Engineer: The target is a DUF222 domain-containing protein from Amycolatopsis, possibly just one domain of it.

Target sequence: MASNATPSPDAVALADRLGELLAAKRSADAEIGALLVEIEQRGVMELFGYRSVARLLEHLADMPKPVAERAVKRARLVNPGRNLDGSPIPALAPGTGAAARAGRLSDPMIDVITDVLTQVPPEHRLSAEANLLTFAEQAGHKQVAALGARILAHLAPDGPAPEDTEPSFPPGNCSCAGKEPGCGS

Starting binder, a 63-residue minibinder: SDEELERVEKILKKIVKVQKGSDKEEIKFSIKIFLEILKLMGVSEENIKKAKDLFEKVIKELQ

Predicted structure:
């Protein structure tokens, strides 16, 4: 079988066009997220009869409720909020928000990065985010999650997780025979 | 390989840029994360050591 080592120029052009469209869609989704946070902060959704910005989004975008709720949750993590006096509250993951607005991040990637950052102490959050974002340019969300796990292991005061399983004993260490809880698999 | 070192250098430049002005504990933390990135990319231990030495030198030059 001949290899596919060199795609044709037409195939490259199709892939480039798809990438451009995905980046544009991701950028628009990120701008929607920023707007949702502002709508929520100002209570604008209530002026239109909605009890939450997620309900507003559910109806305006014709999306399922859980999808809308996840989109709002994601948006809160990467966009700044405001205190009662109008002063800003920094986003948990502002660099992630900037990369998302640039069209560089899929939703699963944003979710992986922000999930890790909620577990990182504040003093290390800037560095952790920068490294996760840099690796995200080279890798998919599953590999970035693996980096996140290694970051959290380095921060854990009691060391890494136990070796897998062991032992063996009754199933607990955890052999999964008998379906004992605590095997961790 | 020489391509491996180029990839490492590209990542190093981006991380160093973010660390400009950071305190010592942030720099030490970033070095640890950088090394984990290289391990996940499959970089050889020889080149990981070279990259660590280079990172420490470049950070000193920035601050």
């Amino acid at each position: 079988m001949a290899s596919n080592a060199t795609p044709s120029p037409d195939a490259v052009a199709l892939a480039d066009r798809l990438g451009e469209l995905l980046a544009a869609k991701r950028s628009a989704d990120a701008e929607i997220g920023a707007l949702l946070v502002e709508i929520e902060q100002r209570g604008v959704m209530e002026l239109f009869g909605y009890r939450s910005v997620a309900r507003l989004l559910e109806h305006l975008a014709d999306m399922p409720k859980p999808v809308a709720e996840r989109a709002v949750k994601r948006a809160r993590l990467v966009n700044p909020g405001r205190n009662l006096d109008g002063s800003p509250i920094p986003a948990l993951a502002p660099g992630t928000g900037a990369a998302a607005r640039a069209g560089r991040l899929s939703d699963p990637m944003i979710d992986v990065i922000t999930d890790v950052l909620t577990q990182v102490p504040p003093e290390h959050r800037l560095s952790a985010e920068a490294n996760l974002l840099t690796f995200a340019e080279q890798a998919g969300h599953k590999q970035v999650a693996a980096l996140g796990a290694r970051i959290l292991a380095h921060l854990a005061p009691d060391g890494p997780a136990p070796e897998d399983t062991e032992p063996s004993f009754p199933p607990g260490n955890c052999s999964c025979a008998g379906k004992e809880p605590g095997c961790g698999s | 390989s020489d391509e491996e070192l180029e990839r490492v250098e590209k990542i190093l430049k981006k991380i160093v840029k973010v660390q400009k002005g950071s305190d010592k504990e942030e720099i030490k933390f970033s070095i640890k994360i950088f090394l984990e990135i290289l391990k996940l990319m499959g970089v050889s231990e020889e080149n990981i050591k070279k990259a660590k030495d280079l990172f420490e030198k470049v950070i000193k030059e920035l601050q």

Where does it sit?

Analyst: On a helical surface running from target E123 to L155. The binder's helix 1 lies along target S127, A130, N131, T134 and E137, while helix 2 reaches H124, F135, L147, R150, I151, H154 and L155. All structures and effects on binding here are computed estimates, not measurements.

Engineer: The first round mutates the binder with F29N. What happens?

Analyst: Predicted affinity falls sharply. F29, on helix 2, rests against target H124, S127, A128, I151 and L155, and a small polar asparagine probably cannot cover that partly hydrophobic patch. The variant has no reliable pose, so the start remains the parent sequence.

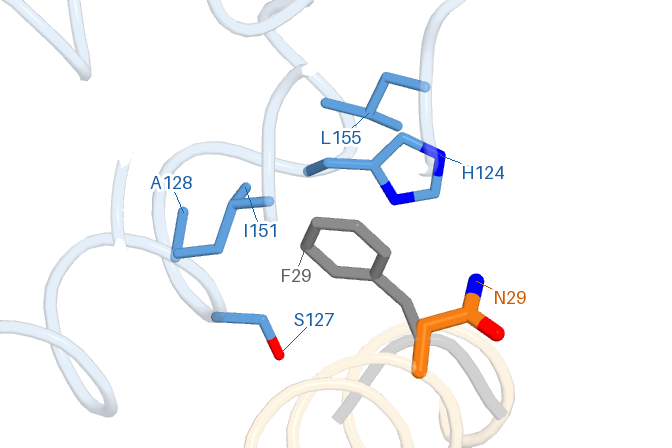
F29N overlaid on the earlier pose near target H124, I151 and L155, with the old side chain gray, the new one orange and target residues blue. Throughout, dashed lines are the polar contacts of just the one model drawn; the text counts only contacts that most of the models share.

Engineer: And K14L/E36R/L40Y?

Analyst: It ranks far lower, with no dependable placement. The mutations remove binder K14's salt bridge to target E137, put a positive charge where E36 pairs with target R150, and enlarge L40, which nestles against target F135, A146, L147 and R150. Any of these could be responsible.

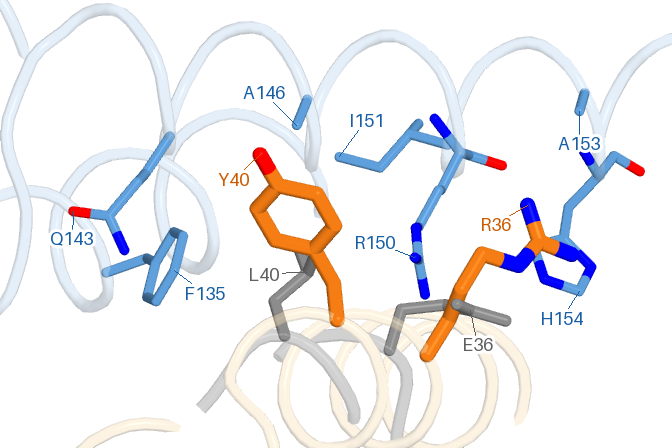
L40Y and E36R overlaid on the earlier pose near target F135, R150 and H154.

Engineer: What about F29N/E36K/L40Y?

Analyst: The predicted effect is strongly negative, and the pose is again uncertain. Lysine might repel target R150, but F29N does comparable damage alone, so this says little about the other two.

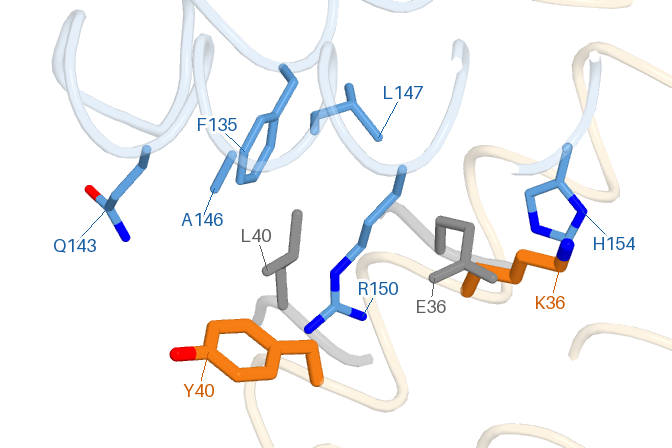
L40Y and E36K overlaid on the earlier pose near target F135, L147 and R150.

Engineer: E36D by itself?

Analyst: Predicted binding is improved, and this becomes the parent sequence. Aspartate keeps the salt bridge to target R150 and the hydrogen bond to H154, though it no longer packs against H154. The shorter acid may hold the same partners with less flexibility to lose.

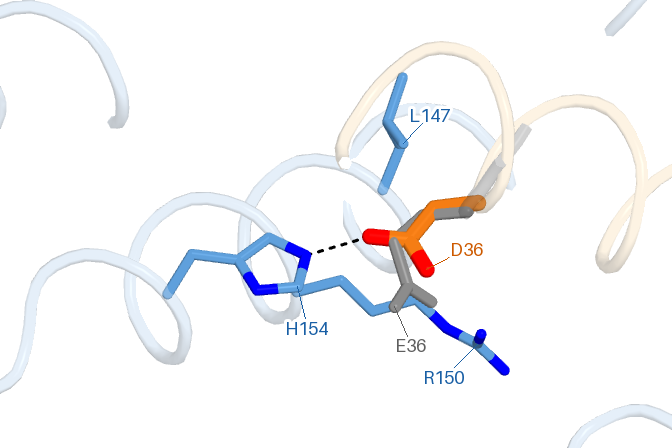
E36D beside target L147, R150 and H154.

Engineer: How does R7K/F29L/K32N do on that background?

Analyst: Much worse in the ranking. Leucine at 29 keeps only target L155, losing H124, S127 and I151. K7 gives up a faint touch on target Q138, N32 still meets H154, and binder I15 and E26 lose packing too. The missing ring is a plausible cause, though it is not isolated.

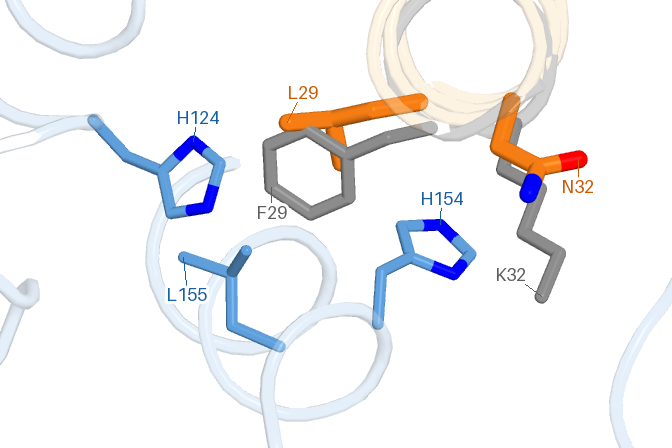
F29L and K32N near target H124, H154 and L155, with the old binder overlaid on the new pose.

Engineer: What does I33R do?

Analyst: Predicted affinity drops steeply, and no convincing pose emerges. I33 sits mid-helix 2 against target N131, L147 and I151. A long, charged arginine probably fits poorly in that largely nonpolar spot, close to target R150.

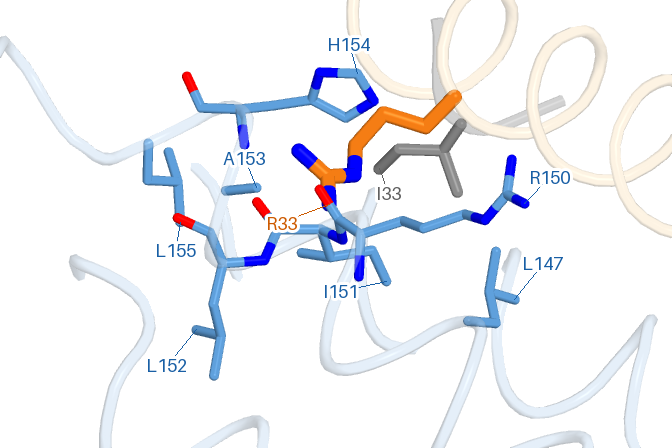
I33R overlaid on the earlier pose near target L147, R150 and I151.

Engineer: And R7L/F29L/L40D?

Analyst: Predicted binding is greatly reduced, with no trustworthy pose. Besides changing the marginal position 7, it removes the ring at 29 and puts a charge against target F135 and L147, where leucine packs. I suspect those two, but the round cannot separate them.

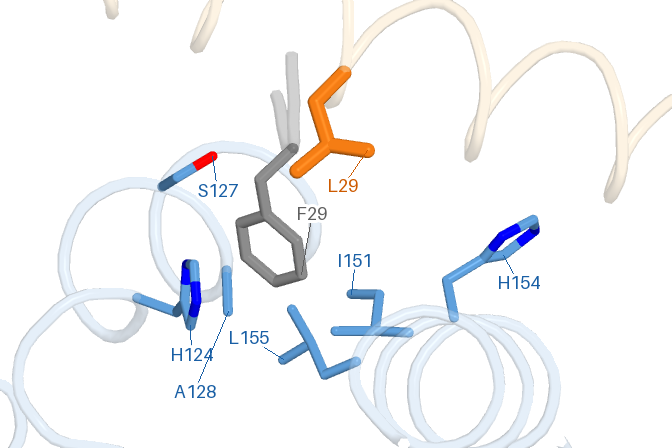
F29L near target H124, S127, I151 and L155.

Engineer: Next is I11M/K32R/L54M.

Analyst: It ranks higher and is the new parent sequence. On helix 1, the longer M11 keeps target T134 and also reaches Q138. R32 adds a hydrogen bond to target H154, while position 54, on helix 3, stays off the target. Binder S30 gains a hydrogen bond to target N131, and K14 loses its packing on T134. No single mutation can claim the gain.

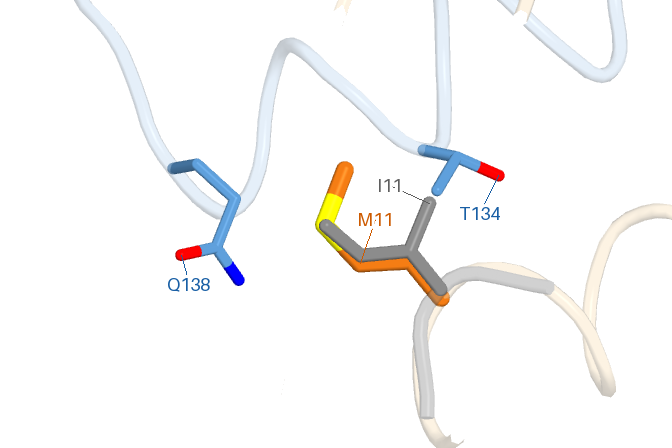
I11M beside target T134 and Q138.

Engineer: What comes of F29W/D36F/L40V?

Analyst: A large fall in predicted affinity. W29 keeps the phenylalanine's partners and adds target A128. However, F36 only leans on target R150, without the salt bridge or the hydrogen bond to H154, and the shorter V40 loses steady contact altogether. Binder I33 also leaves target L147. Those losses seem likelier causes than the tryptophan.

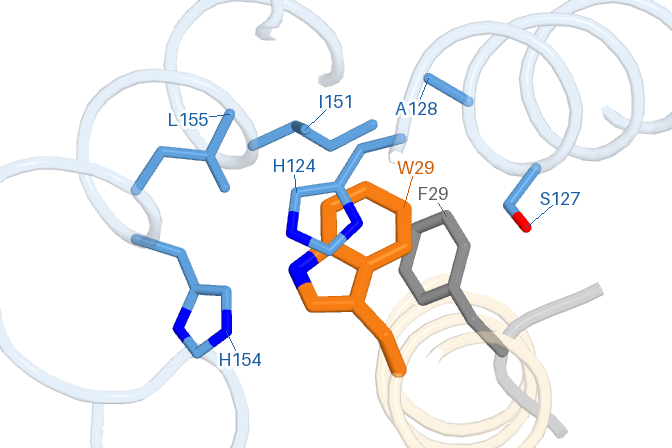
F29W near target H124, S127, A128 and L155.

Engineer: V18N/E26N/I37H?

Analyst: That ranks far below the parent sequence and cannot be placed with confidence. V18 packs against target L126 and A130, and I37 against N131, F135 and L147, so both lose nonpolar character that probably suits them. E26 hydrogen-bonds to target H124 and S127, which a shorter, neutral asparagine may not manage.

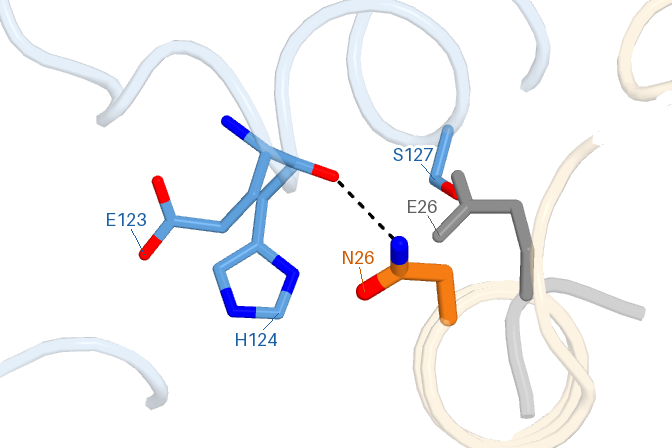
E26N near target E123, H124 and S127.

Engineer: How about R7L/K24Q/I33V?

Analyst: Predicted affinity rises, and all three carry forward in the parent sequence. L7 settles against target Q138, which arginine only grazes, and position 24 stays out of contact. V33 retains target N131, L147 and I151, while binder F29 regains A128 and I151, and L40 regains A146. The smaller valine may let helix 2 sit closer, though the credit could lie elsewhere.

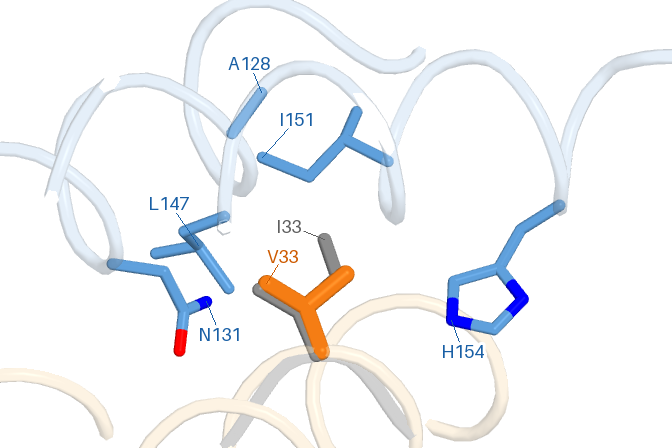
I33V beside target N131, L147 and I151.

Engineer: And I15T/E26H/L40Y?

Analyst: The predicted effect is heavily negative, and the pose is unreliable. Threonine offers less nonpolar surface to target N131 and T134, and histidine replaces the acid that bonds to H124 and S127. Tyrosine may crowd the space by target F135, but it never appears without other mutations.

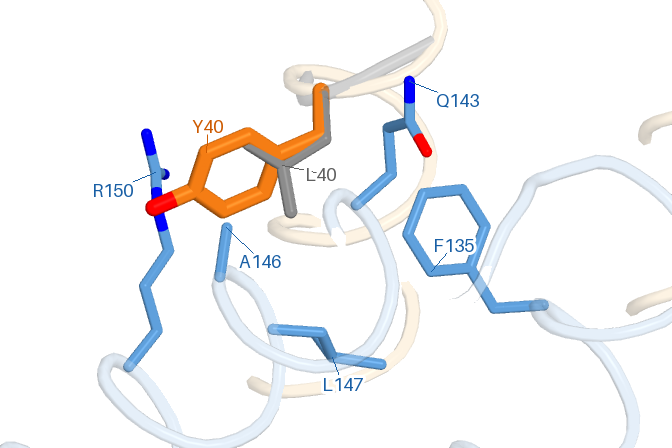
L40Y overlaid on the earlier pose near target F135, A146 and L147.

Engineer: What does V16A do alone?

Analyst: Predicted binding is essentially unchanged, so the parent sequence stays. Neither side chain at this helix 1 position makes lasting contact with the target. Binder I15 picks up target A130, while F29 lets go of I151.

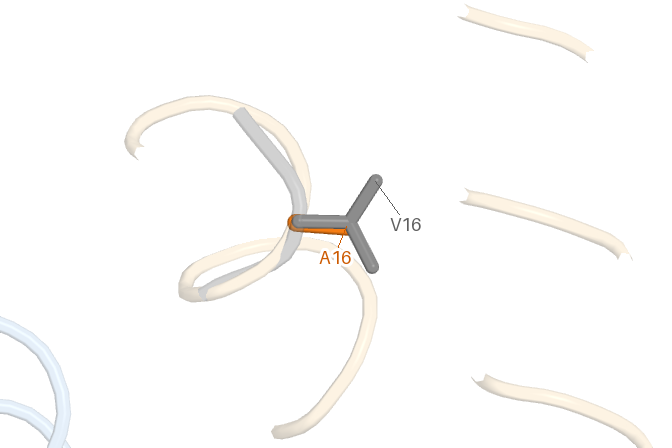
V16A, with no target residue near enough to draw.

Engineer: I15N/E26T/M41F?

Analyst: It ranks much lower, with no credible pose. Position 15 turns polar, threonine may be too short for E26's hydrogen bonds, and a rigid ring replaces the flexible M41 against target F135 and Q138. Their separate costs are unknown.

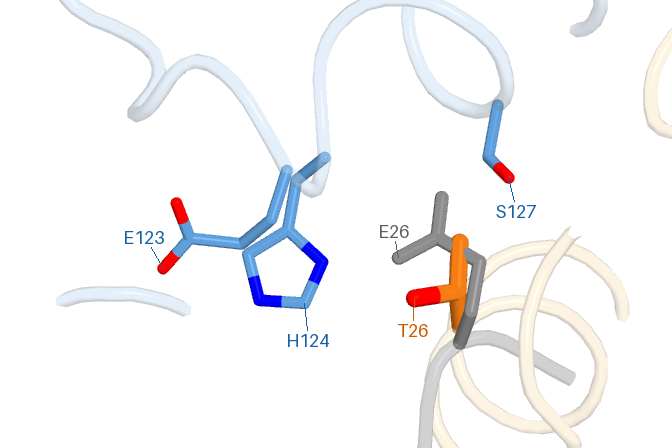
E26T overlaid on the earlier pose near target E123, H124 and S127.

Engineer: What about M11S/Q19I/R32W?

Analyst: Predicted affinity falls a long way, and the binder shifts. S11 only brushes target T134 and loses Q138, while I19 touches S127 but cannot hydrogen-bond as glutamine does. W32 reaches beyond target H154 to E166 and P167. New contacts elsewhere apparently do not make up for binder E26 and D36 losing hydrogen bonds to target S127 and H154, or V33 leaving L147.

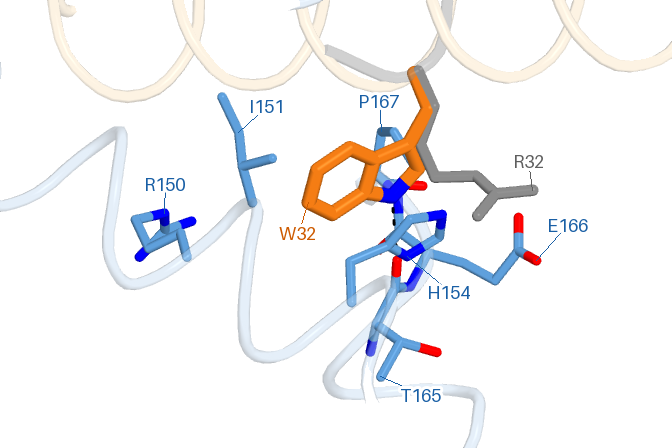
R32W near target H154, E166 and P167, with the old binder overlaid on the new pose.

Engineer: And I15V/Q19D/F34L?

Analyst: Predicted binding is markedly reduced. The shorter V15 and D19 hardly reach target N131 and S127, respectively, and position 34 loses its backbone hydrogen bond to N131. Although binder S30 and D36 gain contacts, M11 and M41 leave target Q138, and I37 leaves N131. That suggests a general loosening along this target helix.

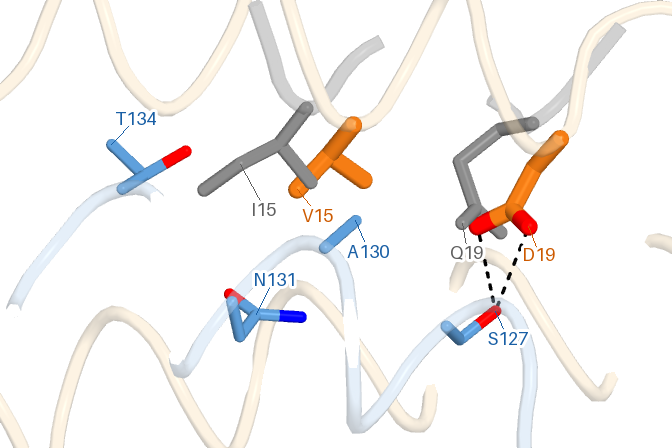
I15V and Q19D near target S127, N131 and T134.

Engineer: How does L7I/R32L/D36S fare?

Analyst: It ranks far lower. Serine loses the salt bridge to target R150 and the hydrogen bond to H154, plausibly the main cost. L32 still lies against H154, but I7 scarcely meets target Q138, and binder V33 loses target L147.

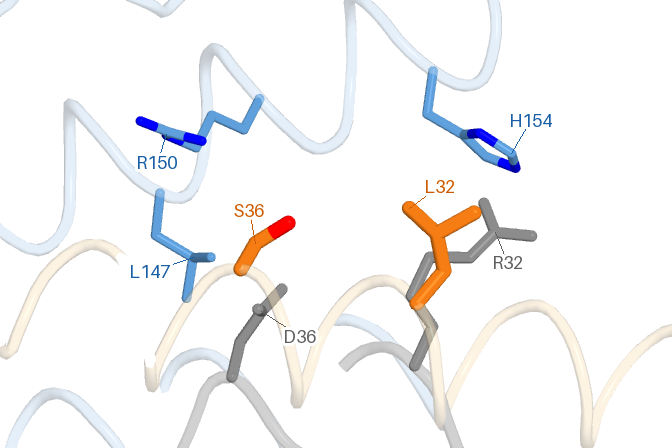
D36S and R32L near target L147, R150 and H154.

Engineer: Which design is best overall?

Analyst: The one carrying R7L/I11M/K24Q/K32R/I33V/E36D/L54M. It ranks far above the start, and its predicted interface is confident.

Final sequence: SDEELELVEKMLKKIVKVQKGSDQEEIKFSIRVFLDILKLMGVSEENIKKAKDMFEKVIKELQ

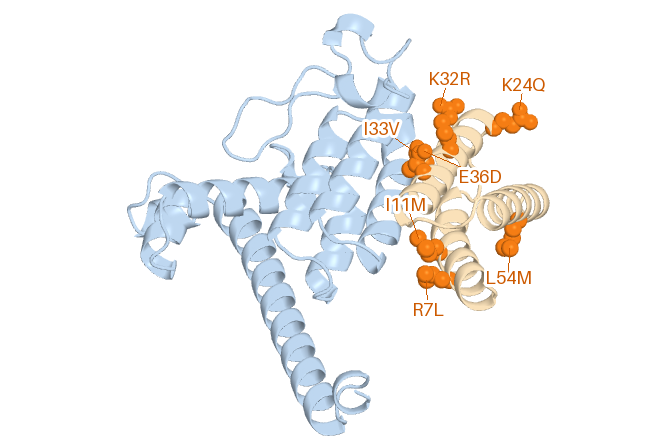
The final complex, with the target pale blue, the binder pale orange and side chains that differ from the start as orange spheres.

Engineer: So what does this target want from a binder?

Analyst: The predictions favor a nonpolar stripe on the binder's helix 2: an aromatic F29 across target H124, I151 and L155, a compact V33 against L147 and I151, and I37, L40 and M41 around F135. Polar partners flank it, with E26 bonding to target H124 and S127, and a short acid at 36 facing R150 and H154, where R32 also rests. On helix 1, they favor L7, M11, I15 and V18 along the target from Q138 back to L126, with K14 pairing with E137 and Q19 bonding to S127.

The clearest things to avoid are asparagine at 29 and arginine at 33. Losing the acid at 26 or 36, shrinking I15, or replacing L40 also accompanies much weaker predicted binding, but only in combinations, so those lessons are less certain.